Engineer: The target is the TnpV protein from Bacillota: MSEMTYRQAGDYQIPNLQLENEGEKPLGKYGRMRRAFLEQNNPMLLNDMILTESLFPHLWEIEETAKARVEFLMEQYLKDSPAPDKETQQMAWVQHMNSLKAQAEEVVMTELINS

The starting design is a 66-residue minibinder: MTQRQEDLFSLADPLLNLIKRMGLDELYREKARRFRAAIDAGDDARAFAVYESLYLEVRRRWRAAQ

Computed backbone of the complex, before any changes:
Amino acid sequence: MSEMTYRQAGDYQIPNLQLENEGEKPLGKYGRMRRAFLEQNNPMLLNDMILTESLFPHLWEIEETAKARVEFLMEQYLKDSPAPDKETQQMAWVQHMNSLKAQAEEVVMTELINS
Amino acid sequence: MTQRQEDLFSLADPLLNLIKRMGLDELYREKARRFRAAIDAGDDARAFAVYESLYLEVRRRWRAAQ
């Protein structure tokens, strides 16, 4: 004896089956942001990628590209605006690094994740 | 996007799971191809109709197999 559960959305209903996500690596924040962007702004493309089983490869590529781009930008920004001494000015150092990271992430969001 | 479209697309994961459980690869590939073609043509109404026809056919086959 087993009971079947269902998911309901408006007039649509389907058995609520879960399959294991075998072999998939967990996505980081950039991949999750990309998925959210597609859900909000291009659900037709998102569903095409789901149906063709190309969504995770796309999200993984975005994740890795975003990480590499942020690292590159951080290196360039630090060359142009060196951080204060971490041991003697720890709070200023943290604020400087967070500011540069936010700038790098803003670029990556515009260039890659929200495009 | 209409509420009806949002409702159906929200069920994409369990729909794909049911397709795989029932071994409906041929139906699925046919519909996926037509869905992409409609998207490429910019025909959102046709894209949704194809997606909905996939959902309805999968549900019909599942109910028949119960």

Where do they meet?

Analyst: The binder's three helices cover target strand residues around Y12, I14 and P15, and a helical patch around M44, N47, D48 and L51. All structures and binding effects here are computed, with nothing measured experimentally. Each step is compared with the template, meaning the best design so far.

Engineer: What does F9D do in the binder's first helix?

Analyst: It is predicted to be severely damaging. F9 lies against target M44 and N47, and with aspartate no reliable binding arrangement emerges. A short, charged group probably cannot replace the ring's cover over methionine.

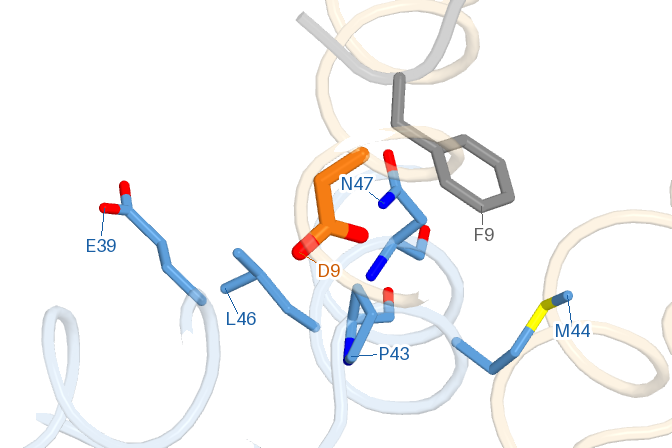
F9D overlaid on the template's pose near target M44 and N47, with the old side chain gray, the new one orange and target residues blue. Throughout, dashed lines are the polar contacts of just the one model drawn; the text follows the consensus of the predictions, so the two can differ.

Engineer: And R4Y+F35R+I39F, across the first two helices?

Analyst: Predicted binding is greatly reduced, with no dependable pose. In the template, R4 hydrogen-bonds to target Y12, while F35 and I39 cover the target's M44 and D48. Added charge and bulk may spoil that fit, but the changes cannot be judged separately.

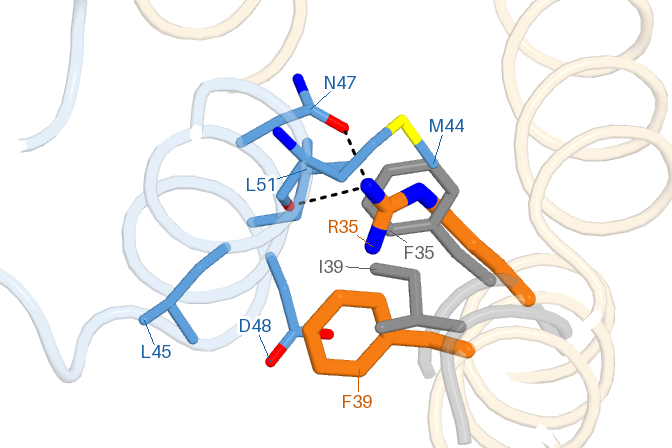
F35R and I39F beside target M44, N47, D48 and L51.

Engineer: What about R36N, in the second helix?

Analyst: It is expected to hurt badly. R36 forms a salt bridge with target D48, and the variant cannot be placed with confidence. Asparagine is shorter and neutral, so losing that charge pair is the likely cause.

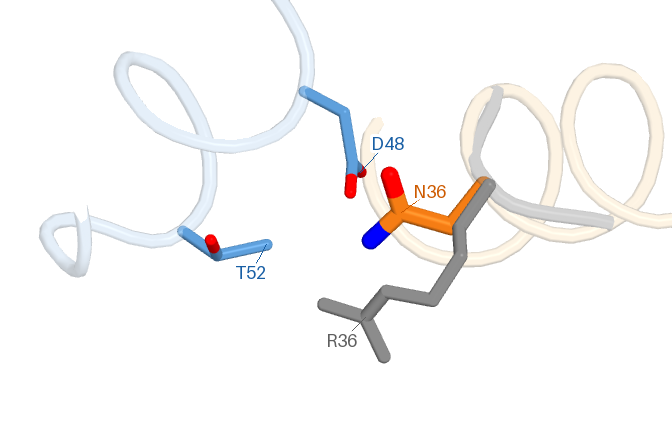
R36N laid onto the template's pose, near target D48 and T52.

Engineer: How does F9Y+F48R+L54M fare?

Analyst: It is predicted to destabilize the complex strongly, leaving the pose uncertain. Tyrosine adds a hydroxyl to the ring that meets target M44 and N47. The third helix's F48 and L54 only graze target Y12 and L51, so replacing them might instead disturb the binder's own packing.

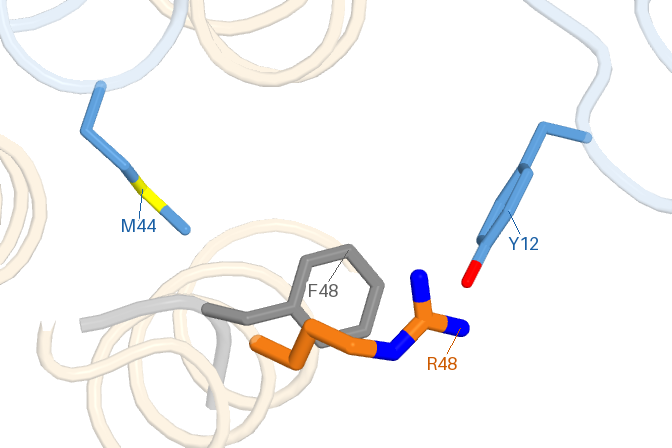
F48R superimposed on the template's pose, with target Y12 and M44.

Engineer: And W62L, late in the third helix?

Analyst: Predicted binding falls sharply. W62 spreads over target M4, Y6 and P15, whereas leucine yields no convincing complex. That surface seems to need a broad ring.

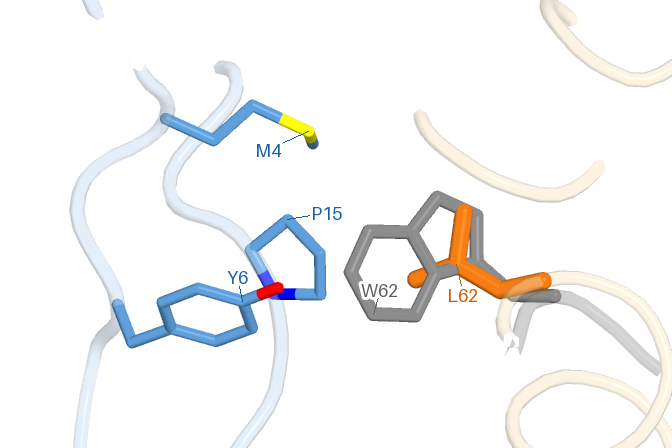
W62L beside target M4, Y6 and P15.

Engineer: What does L16Y do in the first helix?

Analyst: It is predicted to be advantageous. Leucine only brushes target I50, but tyrosine rests against I50 and E53 and hydrogen-bonds to E53. A ring with a polar tip appears to suit this mixed surface. Binder L54 also settles against target L51, and L16Y enters the template.

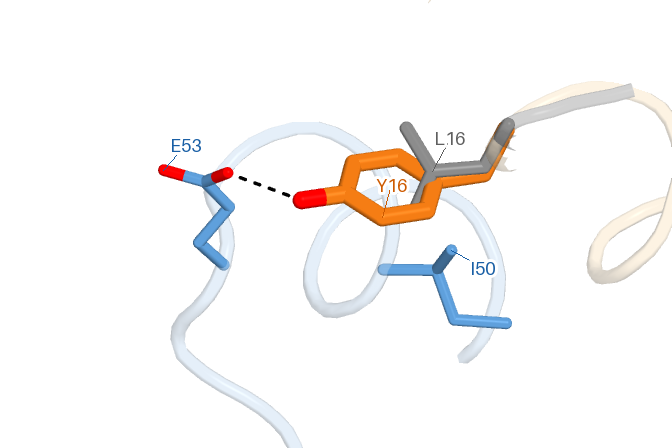
L16Y beside target I50 and E53.

Engineer: What about I39R+A47L+W62F, in the second and third helices?

Analyst: This is a far poorer predicted binder. R39 gains a salt bridge to target D48 but gives up isoleucine's packing on M44 and D48, while L47 now leans on target M44. F62 keeps target P15 and loses M4, and binder R4 stops packing against target Y12. The lost packing may outweigh the gains, though no single change is isolated.

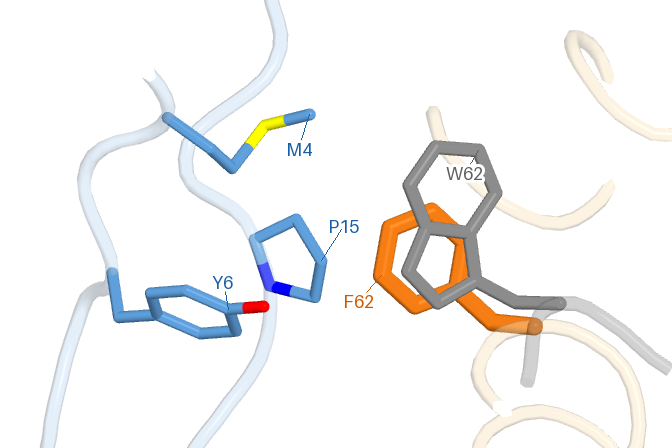
W62F with target M4, Y6 and P15.

Engineer: And D7E+F35L+D44E, one in each helix?

Analyst: Together they are predicted to be very damaging. D7 lies against target A9 and Y12, F35 spans the target's helical patch, and D44 touches target M44. The variant adopts a different pose in which none of the replacements holds a steady contact. Even conservative changes can, in combination, rearrange a modelled interface.

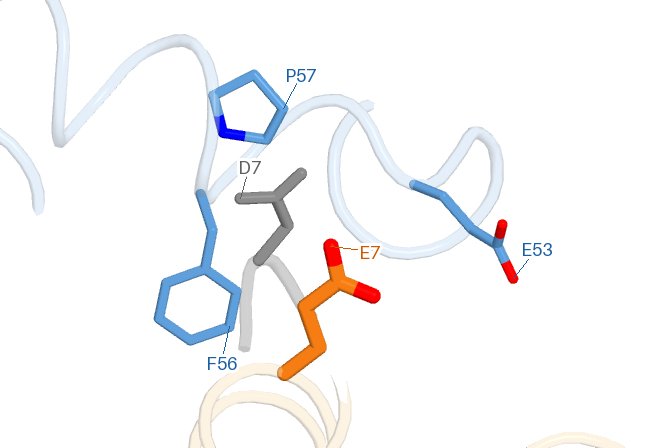
D7E with the template binder laid onto the new pose, near target E53, F56 and P57.

Engineer: How does A12M+D13V+Y16F fare in the first helix?

Analyst: It is expected to hurt greatly, and no trustworthy pose results. Valine cannot keep D13's salt bridge to target R35, and phenylalanine lacks the hydroxyl that bonds to target E53. Methionine may also crowd target N47 and I50, which A12 just grazes. Any of these could contribute.

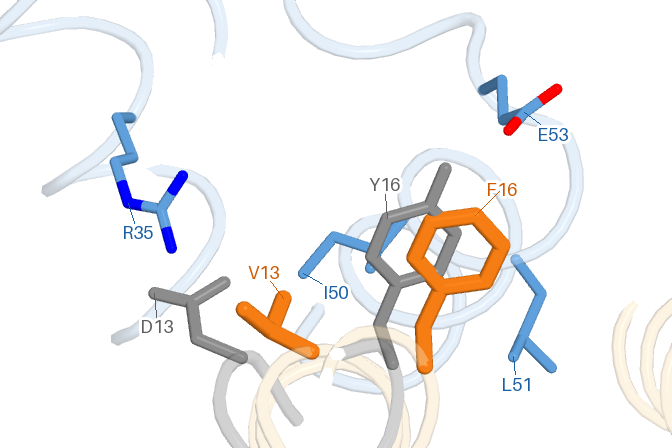
Y16F and D13V overlaid on the template's pose, near target R35, I50 and E53.

Engineer: What about A12G+R21A+R59M, in the first and third helices?

Analyst: Predicted binding is improved, and all three join the template. R59 hardly reaches target Q13, whereas M59 lies on target I14 and P15. G12 skims the target much as alanine does, and A21 gives up arginine's packing on target L17. Elsewhere, binder M1 gains target M44 and binder Y55 loses target I14. Methionine's nonpolar fit is a plausible reason, but the credit belongs to the set.

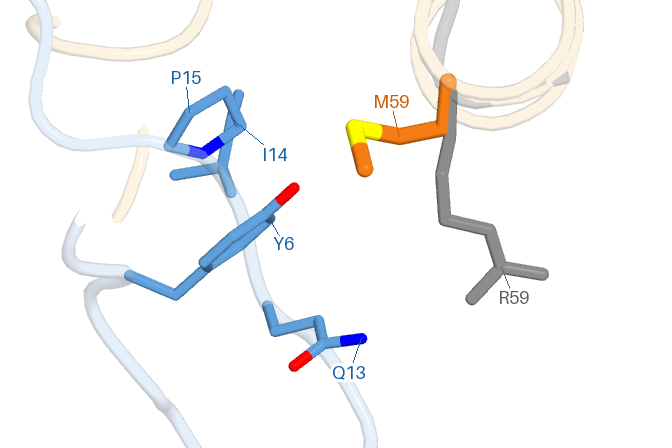
R59M beside target Q13, I14 and P15.

Engineer: And G12T+N17R+A21I, along the first helix?

Analyst: That is predicted to destabilize the complex severely. T12 hydrogen-bonds to target N47, I21 meets target L17 and L19, and R17 pairs with target E22. However, binder N17's hydrogen bond to the target L17 backbone disappears, as do binder F9's backbone bond to target N47 and some packing by binder M1 and I39. The larger side chains may shift the helix, though the contacts do not clearly explain so large a drop.

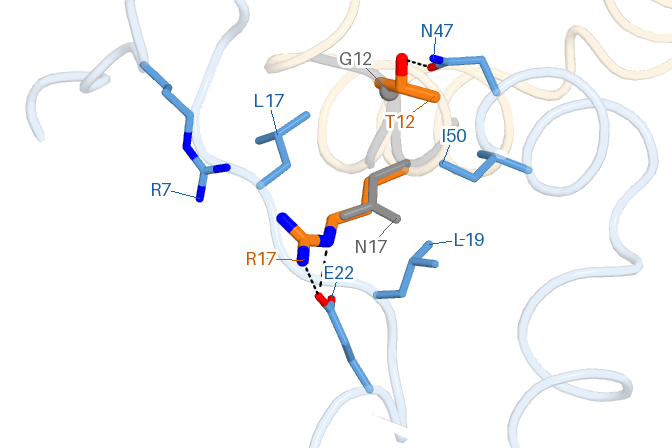
N17R and G12T with target L17, L19, E22, N47 and I50.

Engineer: What does D13F do in that helix?

Analyst: It is predicted to be tolerated, with no clear gain, so the template keeps D13. The salt bridge to target R35 gives way to packing against target R35, I50, L55 and F56, apparently an even trade.

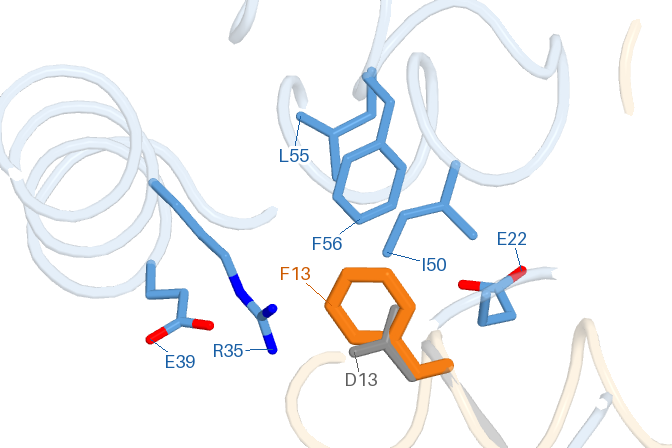
D13F among target R35, I50, L55 and F56.

Engineer: What about F9H?

Analyst: Predicted binding is drastically reduced, and the binder has no reliable placement. F9 sits against target P43, M44 and N47. Histidine keeps a ring but is smaller and more polar. Since aspartate and the tyrosine-containing variant also fare badly, this spot seems to prefer a wholly nonpolar ring.

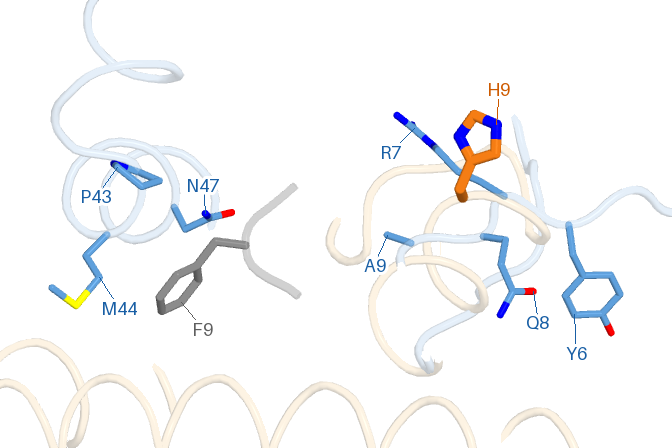
F9H laid onto the template's pose, with target P43, M44 and N47.

Engineer: And L15R, also in the first helix?

Analyst: It makes a much poorer predicted binder. L15 touches target I14, and arginine leaves the pose unresolved, probably because it puts charge into a hydrophobic contact.

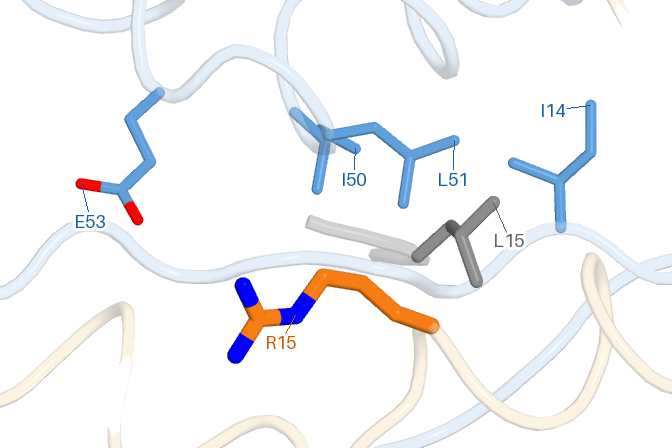
L15R with target I14, I50, L51 and E53.

Engineer: How does E52D fare in the third helix?

Analyst: Predicted binding is essentially unchanged, and E52 stays. The shorter acid keeps the hydrogen bond to target Y12 but no longer packs against it. Binder M1 and D7 also lose target M44 and G10, respectively, seemingly at little cost.

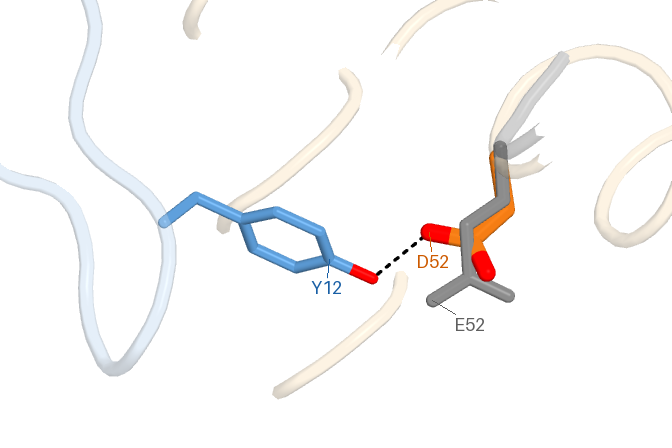
E52D beside target Y12.

Engineer: What does Y28R do in the second helix?

Analyst: It is expected to help, and it enters the template. Y28 rests on target L51. Arginine keeps that contact, hydrogen-bonds to the L51 backbone and forms a salt bridge with target E53, so its length and charge seem well matched here. Binder Y55 gains packing on target Q13 and I14. The predicted gain comes despite binder D25 approaching the like-charged E53, and binder M1 and R4 shedding some contacts.

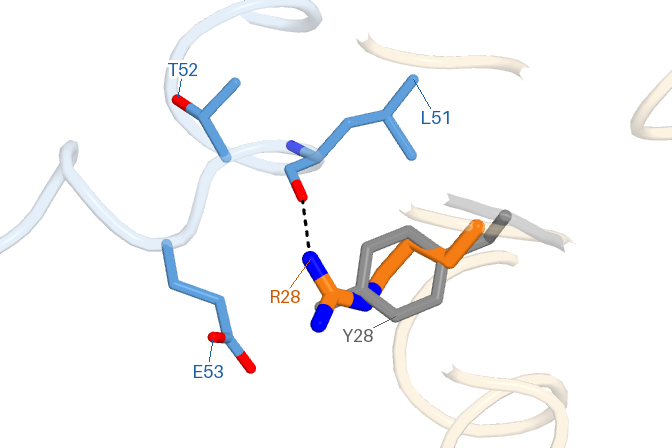
Y28R beside target L51, T52 and E53.

Engineer: Which design is best overall?

Analyst: The one carrying A12G+L16Y+R21A+Y28R+R59M, a far better predicted binder than the start, with a confidently modelled interface: MTQRQEDLFSLGDPLYNLIKAMGLDELRREKARRFRAAIDAGDDARAFAVYESLYLEVMRRWRAAQ

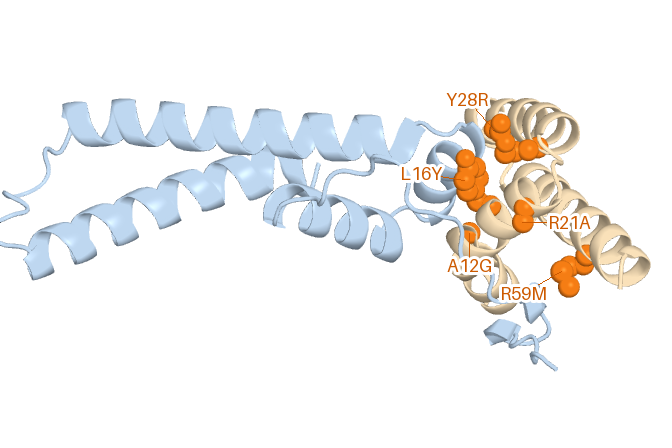
The whole final complex, with the target pale blue, the binder pale orange and side chains that differ from the start as orange spheres.

Engineer: What does this target want from a binder?

Analyst: On the target's helical patch, the predictions favor phenylalanine at binder position 9 and arginine at 36, opposite target D48. Hydrophobic F35 and I39 also look worth keeping, though that evidence comes from combined changes. Around target E53, they favor a hydrogen-bonding tyrosine at binder position 16 and arginine at 28.

Along the target's strands, they favor nonpolar cover from binder L15 and the broad ring of W62, and possibly M59. Combined changes also suggest keeping binder position 12 small and preserving N17's bond to the target backbone. Position 13 accepts aspartate or phenylalanine, and 52 accepts either acid.

The predictions argue against polarity at 9, positive charge at 15, removing the charge at 36 and shrinking 62. New contacts alone are no assurance of better predicted binding when established ones are lost.